Interviewer: Which surface of the target does the binder cover?

Designer: The target is a plasmid maintenance toxin/cell growth inhibitor from Glomeromycetes. The minibinder covers a short helix, neighbouring strands and loops, and the C-terminal helix. All structures and outcomes here are unverified model predictions, not measurements.

Interviewer: The target sequence is MNKLSSRLKKGSWSLSKAPVLRSSILFPNGFPQKGEIYQINFSPSRGKEIKEIHPGLVVSNNIQNEYGHYVIVAPITSTLKRERLFELIISPSFKNGLEKRSKILLNQIRSIDKRRLAKYLGQVEPEVMFEVRKKIDLVLD

The starting binder is DDPRERERLFERLVEKVRRGARIAREIARRDGSPVATLLYRFYRRLLRRLREAYEAGEDLPEVFAEAFDEFNRELFRRRR

Predicted structure:
């Protein structure tokens, strides 16, 4: 079928505005999905001299993740400390791709451009996402 | 630009949002979740906006994306 003519007629919405066009091979499921962990470039919007690439958990709903320009993420950092109220400890696993005991920082959720998602690491276990929802509700209470 | 494809896209988006709204309502009612309550209210507004955008010939993916951008801004105004 001839697809070129239909693409040329889409001036109001184009693939160049789609936030994941150049990163489609970086998203194993086509777009960042809730529960996935990525290495994320956090640095450019706040720190001037720091290029901080940290793991982060996608916590936004998949309707937004597929169609939106941004996703909501929670930063992940390694830790030996106990879990605080707005944090959730996660153990490394083959499925989640983390290398060390870590905490998910649910009081630091933020909206980021999909283009800042650099490398897919894995998915959290389903019970982790249940606890994530409860902790986010506490942050917004 | 095929009108039948646009209609199918609209129907698919409406179905996704209606399902999301039912789930968010149930979670809000069952658990008292503030996030689920915000999401439910947002989905109700989004369904109305999608119908208006469809009838007006607007670009549905763009309307959808912008609606979520605004929802994110509202969510973060509530963060403590």
């Amino acid at each position: 079928m001839n697809k070129l003519s239909s693409r040329l007629k889409k001036g109001s919405w184009s693939l160049s505005k789609a936030p994941v066009l150049r990163s489609s091979i970086l998203f194993p499921n086509g777009f960042p999905q809730k529960g996935e962990i990525y290495q994320i470039n956090f640095s450019p919007s706040r720190g001037k001299e720091i290029k901080e690439i940290h793991p982060g958990l996608v916590v936004s709903n998949n309707i937004q993740n597929e169609y939106g320009h941004y996703v909501i993420v929670a930063p992940i950092t390694s830790t030996l400390k106990r879990e605080r109220l707005f944090e959730l400890i996660i153990s490394p696993s083959f499925k989640n791709g983390l290398e060390k005991r870590s905490k998910i920082l649910l009081n630091q959720i933020r909206s980021i451009d999909k283009r800042r998602l650099a490398k897919y690491l894995g998915q959290v276990e389903p019970e982790v996402m249940f606890e994530v929802r409860k902790k986010i509700d506490l942050v917004l209470d | 630009d095929d009108p039948r494809e646009r209609e199918r896209l609209f129907e698919r988006l409406v179905e996704k949002v209606r399902r999301g709204a039912r789930i968010a309502r149930e979670i809000a009612r069952r658990d008292g979740s503030p996030v689920a309550t915000l999401l439910y209210r947002f989905y109700r507004r989004l369904l109305r906006r999608l119908r208006e955008a469809y009838e007006a010939g607007e670009d549905l993916p763009e309307v959808f994306a912008e609606a979520f951008d605004e929802f994110n801004r509202e969510l973060f105004r509530r963060r403590r």

Step one is D69V+R78A, both in binder helix 3.

Designer: It ranks much worse. Asp69 rests against target Tyr70, while Arg78 grazes target Leu140. The variant has no reliable placement, and those modest contacts don't explain why.

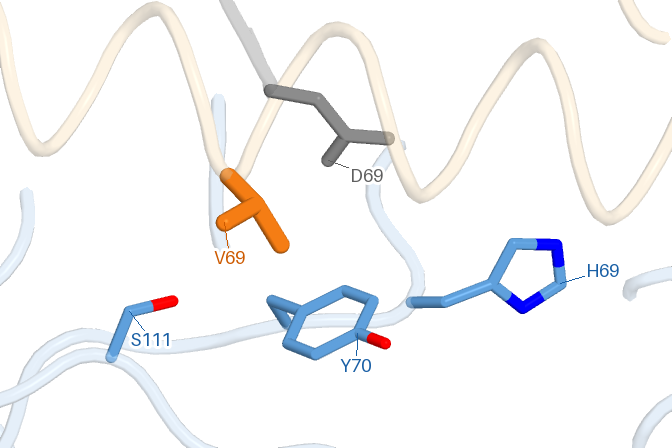
D69V near target His69, Tyr70 and Ser111, with the old side chain gray, the new one orange and the target blue. Only one of the repeated predictions is pictured each time, with dashes for its possible hydrogen bonds; a bond that most other predictions lack is treated as absent in the text.

Interviewer: What about A36P+L75F?

Designer: The pair is predicted to be harmful, leaving the binding mode uncertain. Ala36 has no lasting target contact, but proline could distort helix 2. Leu75 meets target Leu140, where a rigid ring may fit less easily.

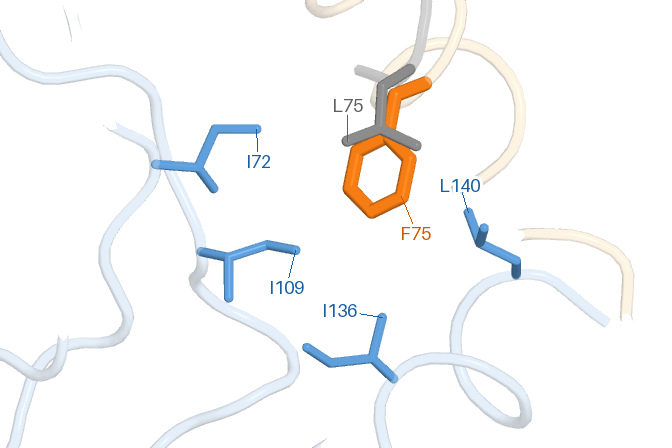
L75F near target Ile72, Ile109 and Leu140.

Interviewer: And Y43W+F76L?

Designer: That ranks far worse, with no dependable pose. Tyr43, in helix 2, hydrogen-bonds to target Asn61 and touches Ile63; tryptophan is bulkier and lacks its hydroxyl. Phe76 covers target Ile72, Ile109, Arg110 and Ser111. Either change could be responsible.

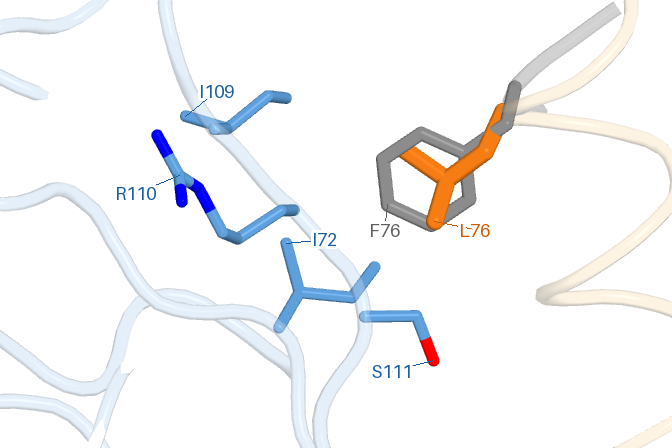
F76L beside target Ile72, Ile109, Arg110 and Ser111.

Interviewer: How does Y43W+F68T fare?

Designer: It is predicted to be very damaging. Besides removing the Tyr43 hydroxyl, it replaces a helix 3 ring lying against target Ile63 and Gln64 with a small polar group. No clear arrangement emerges.

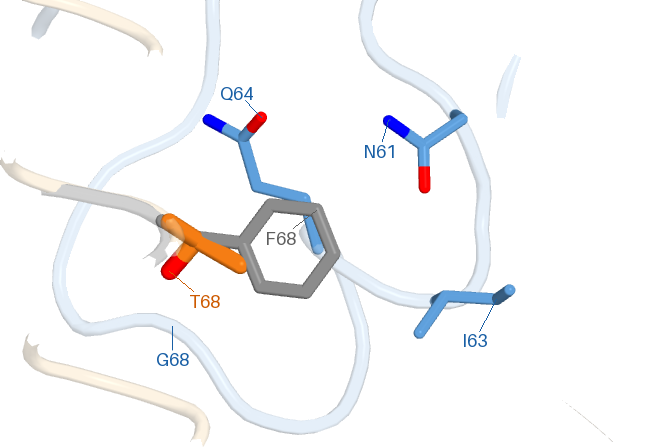
F68T overlaid on the earlier pose, near target Ile63 and Gln64.

Interviewer: Next is K16Q+D69Y.

Designer: This is a poorer predicted binder, with an unsettled position. Lys16, in helix 1, lies along target Ile63 and Tyr67. Glutamine shortens that reach and removes the charge, while tyrosine at 69 might crowd target Tyr70.

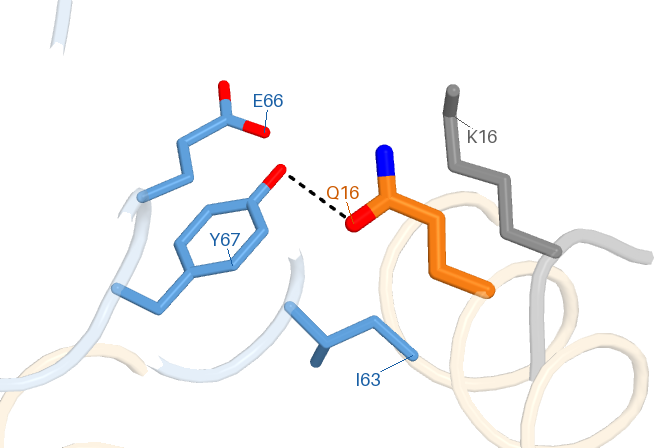
K16Q near target Ile63, Glu66 and Tyr67.

Interviewer: What does F64Q+R80L do?

Designer: It ranks far worse, and the model cannot place it convincingly. Phe64, in helix 3, contacts target Ile63 and Tyr67, a greasy patch that probably suits an amide poorly. The terminal Arg80 only brushes target Val139.

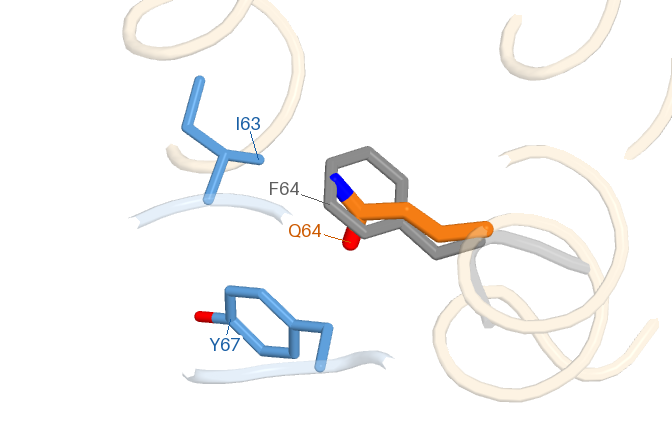
F64Q overlaid on the earlier pose, beside target Ile63 and Tyr67.

Interviewer: What about V35L+F76L?

Designer: This is a much better predicted binder and becomes the parent sequence. Like valine, Leu35 in helix 2 touches target Leu140 and makes a backbone hydrogen bond to Asp137, but its packing moves from Asp137 to Ile136, a better hydrophobic match. Leu76 gives up target Ile72 and retains Ile109, Arg110 and Ser111.

The binder also shifts, adding hydrogen bonds from Asn72 to target Ser111 and between the backbones of Arg80 and target Val139. Neither change is isolated, although F76L's different result here suggests Y43W caused the earlier trouble.

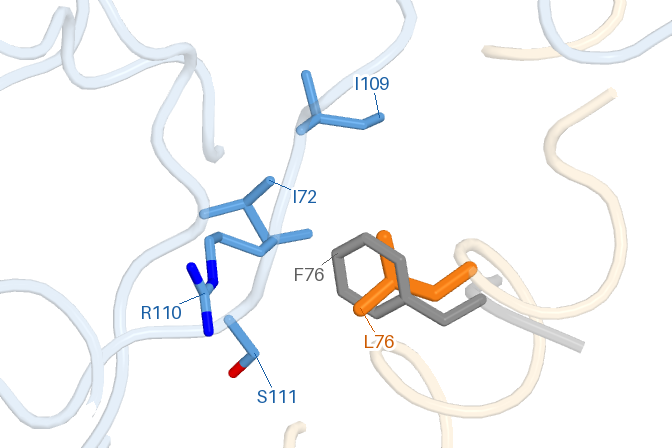
F76L with target Ile72, Ile109, Arg110 and Ser111.

Interviewer: How about D1G+F68Y?

Designer: A large predicted loss follows, with no trustworthy pose. Asp1 scarcely meets target Asn2, so I suspect position 68, where an added hydroxyl may not fit against target Ile63 and Gln64.

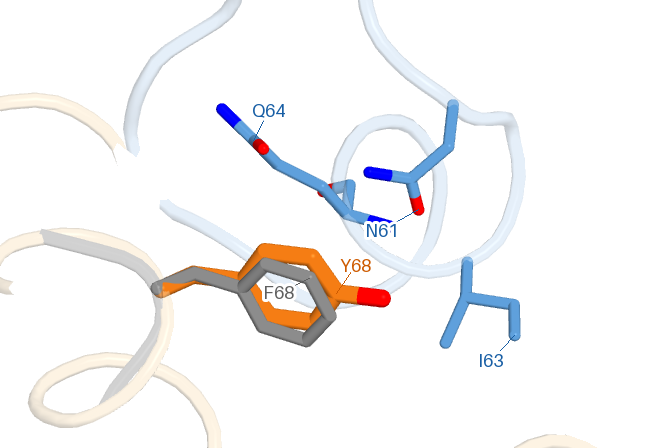
F68Y overlaid on the earlier pose, near target Asn61, Ile63 and Gln64.

Interviewer: And Y43R+F64E?

Designer: It ranks much worse and has no clear docking position. Both rings normally touch target Ile63, and burying charges beside that hydrocarbon side chain is probably costly.

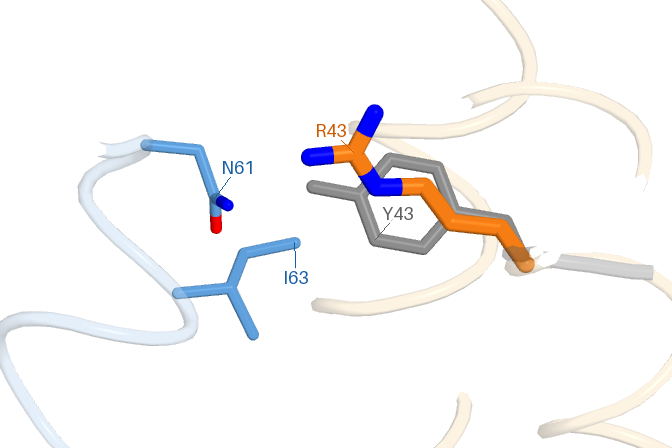
Y43R overlaid on the earlier pose, near target Asn61 and Ile63.

Interviewer: Then comes F68L+L76D.

Designer: These are predicted to be severely damaging, and the pose is unresolved. Leucine offers target Ile63 and Gln64 less surface than a ring. Aspartate could in principle attract target Arg110, but it also puts charge beside hydrophobic Ile109.

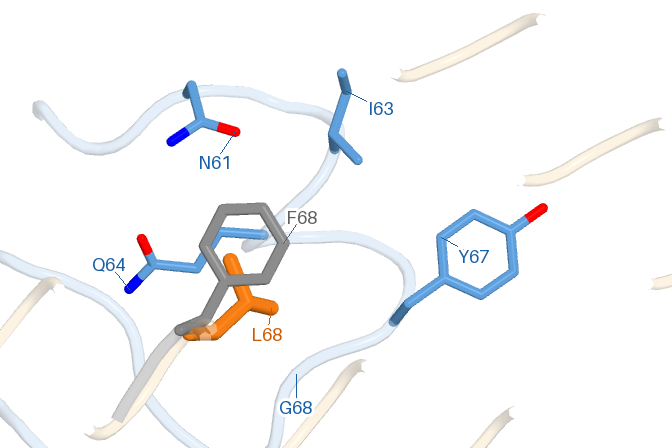
F68L overlaid on the earlier pose, near target Ile63, Gln64 and Tyr67.

Interviewer: What happens with F64L+A65G?

Designer: The pair is predicted to be tolerated, ranking about level, so the parent sequence stays. Leu64 keeps target Tyr67 but loses Ile63, which binder Lys16 picks up. Gly65 surrenders alanine's contact with target His69 and just skims Gly68. Position 64 apparently needs no aromatic ring.

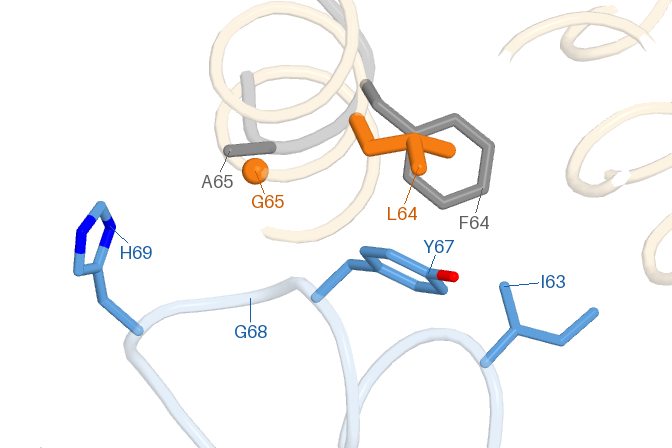
F64L+A65G beside target Ile63, Tyr67, Gly68 and His69.

Interviewer: And S33A+R78H?

Designer: That ranks far worse. Ser33, in the loop before helix 2, hydrogen-bonds to target Asp137, which alanine's methyl cannot do. Binder Leu35 also loses target Ile136, although Arg79 gains packing against target Ile109. Position 78 grazes target Val139 and Leu140 either way, making the missing hydroxyl the likelier cause.

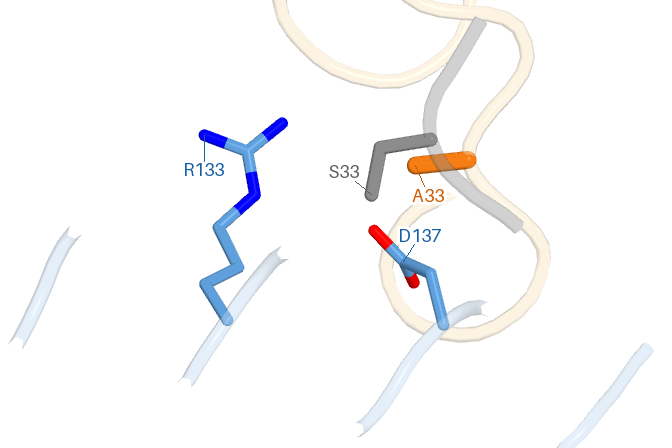
S33A near target Arg133 and Asp137.

Interviewer: What about D69Y+R80Y?

Designer: It is a far poorer predicted binder, without a reliable pose. In the parent sequence, Asp69 touches target Tyr70, while Arg80 bonds to target Val139 through its backbone and rests on Asp141. Both charges give way to large rings, and their effects can't be separated.

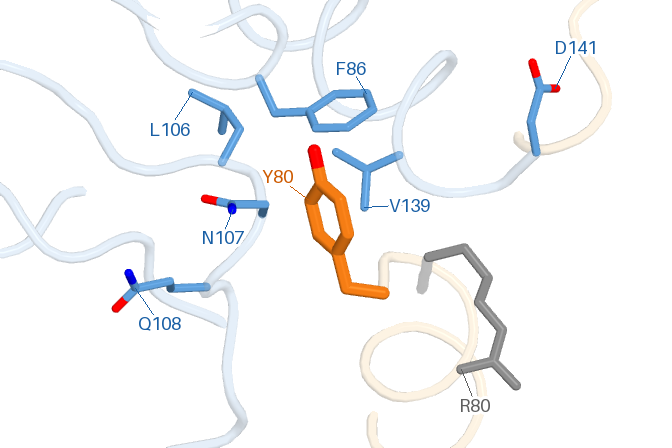
R80Y overlaid on the earlier pose, near target Asn107, Val139 and Asp141.

Interviewer: How does K16T+Y43D rank?

Designer: Much worse, with the placement in doubt. Lys16 now forms a salt bridge with target Glu66 and lies on Tyr67; threonine is short and neutral. Aspartate at 43 probably cannot reproduce tyrosine's reach to target Asn61 or its cover over Ile63.

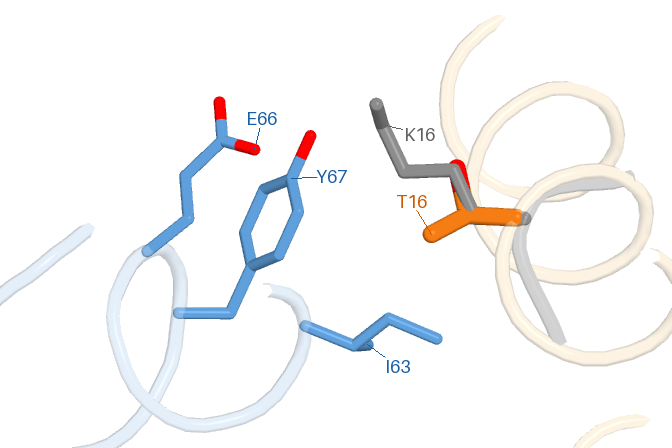
K16T overlaid on the earlier pose, near target Glu66 and Tyr67.

Interviewer: Next, F68S+F71L.

Designer: This is predicted to be very harmful, and no convincing complex forms. Serine would leave much of Phe68's space by target Ile63 and Gln64 empty. Phe71 hardly touches target Gln64, though it might support the binder's fold.

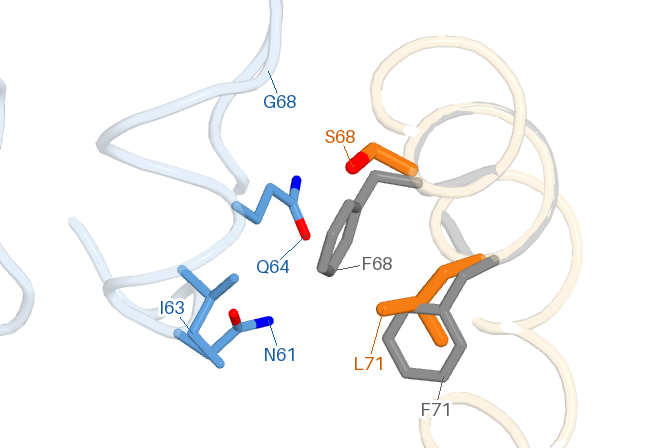
F68S+F71L overlaid on the earlier pose, near target Ile63 and Gln64.

Interviewer: And F64M+N72T?

Designer: The pair is predicted to be advantageous and becomes the parent sequence. Met64 keeps target Tyr67 while releasing Ile63. Thr72, in helix 3, preserves asparagine's hydrogen bond to target Gln64 and packing against Ile72, but drops the bond to Ser111. Binder Asp69 gains a hydrogen bond and packing with target His69. A subtle reseating may explain the gain, but neither change can take sole credit.

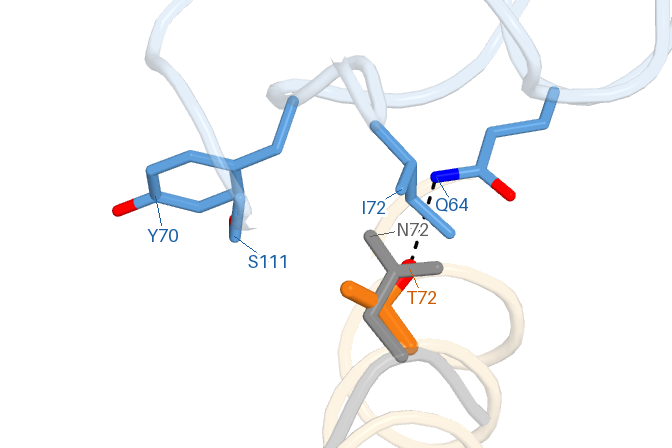
N72T among target Gln64, Tyr70, Ile72 and Ser111.

Interviewer: What does L35F+R80Y do?

Designer: It ranks worse. Phe35 keeps the bond to target Asp137 and contact with Leu140, adding Ile136, which leucine no longer reaches in this parent sequence. Tyr80 trades the backbone bond with target Val139 for a bond to the Leu106 backbone, and packs against Asn107, Ile109 and Val139. Binder Arg79 gains target Leu140 but loses its bond to the Ile109 backbone. The lost bonds may outweigh the extra packing.

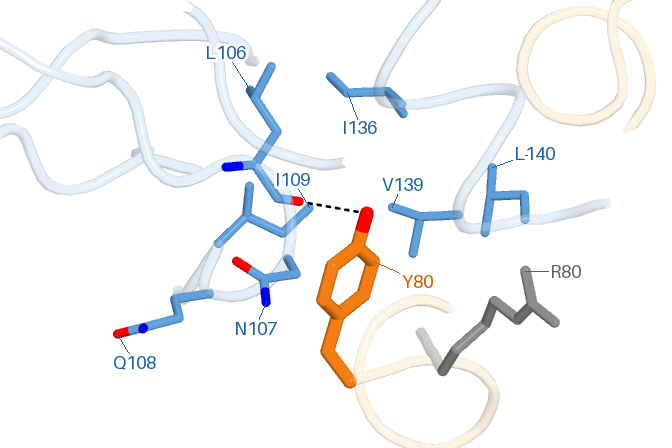
R80Y with the old binder overlaid on the new pose, near target Leu106, Asn107, Ile109 and Val139.

Interviewer: And L75G+R80M?

Designer: That is a much poorer predicted binder. Gly75 loses leucine's contact with target Leu140 and may loosen helix 3. Met80 loses both the backbone bond and the packing with target Val139. Neither position holds on to the target.

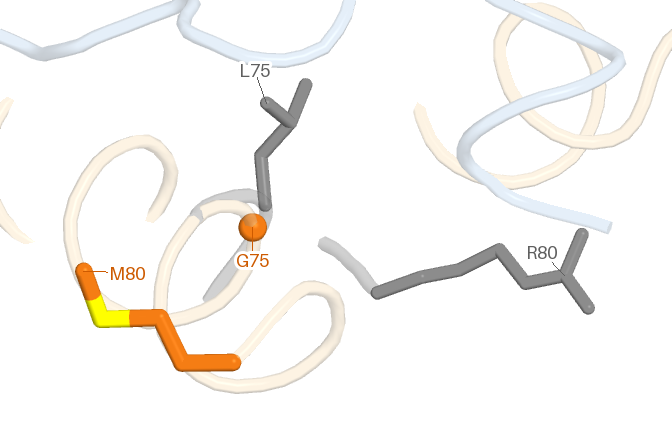
L75G+R80M with the old binder overlaid on the new pose, and no target residue close enough to draw.

Interviewer: Which design ranks best overall?

Designer: The one carrying V35L+F64M+N72T+F76L. It ranks far better than the start, with a confidently predicted interface.

Its sequence is DDPRERERLFERLVEKVRRGARIAREIARRDGSPLATLLYRFYRRLLRRLREAYEAGEDLPEVMAEAFDEFTRELLRRRR

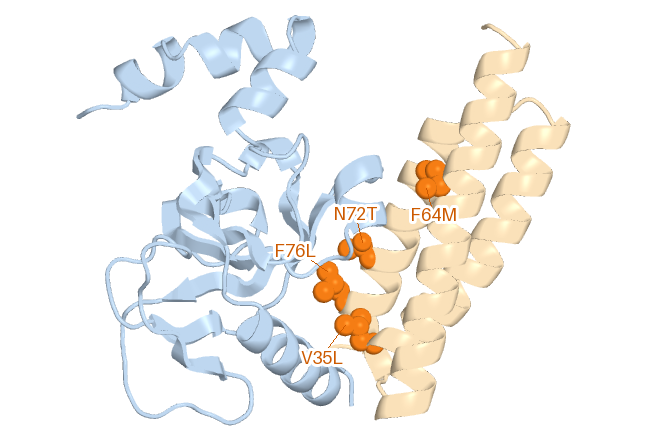
The final complex, with the target pale blue, the binder pale orange and side chains differing from the start as orange spheres.

Interviewer: What does this target want from a binder?

Designer: Around target Asn61 to Tyr67, the predictions favor binder Tyr43 for hydrogen bonding and packing, Phe68 against Ile63 and Gln64, a nonpolar residue such as methionine at 64, and Lys16 opposite Glu66. Nearby, binder Asp69 and Thr72 bond to target His69 and Gln64.

At the target's C-terminal helix, they favor binder Asp31 opposite Arg133, a Ser33 hydroxyl for Asp137, and leucines at 35 and 75 against Leu140. Binder Leu76 covers target Ile109 to Ser111, while Arg79 and Arg80 hold the target backbone at Ile109 and Val139.

The predictions disfavor replacing Tyr43 or Phe68, even with similar rings, putting polar or charged groups at 64 or 76, removing the hydroxyl at 33, and adding tyrosine at 69 or 80. Because every step pairs two changes, these single-position preferences remain inferences.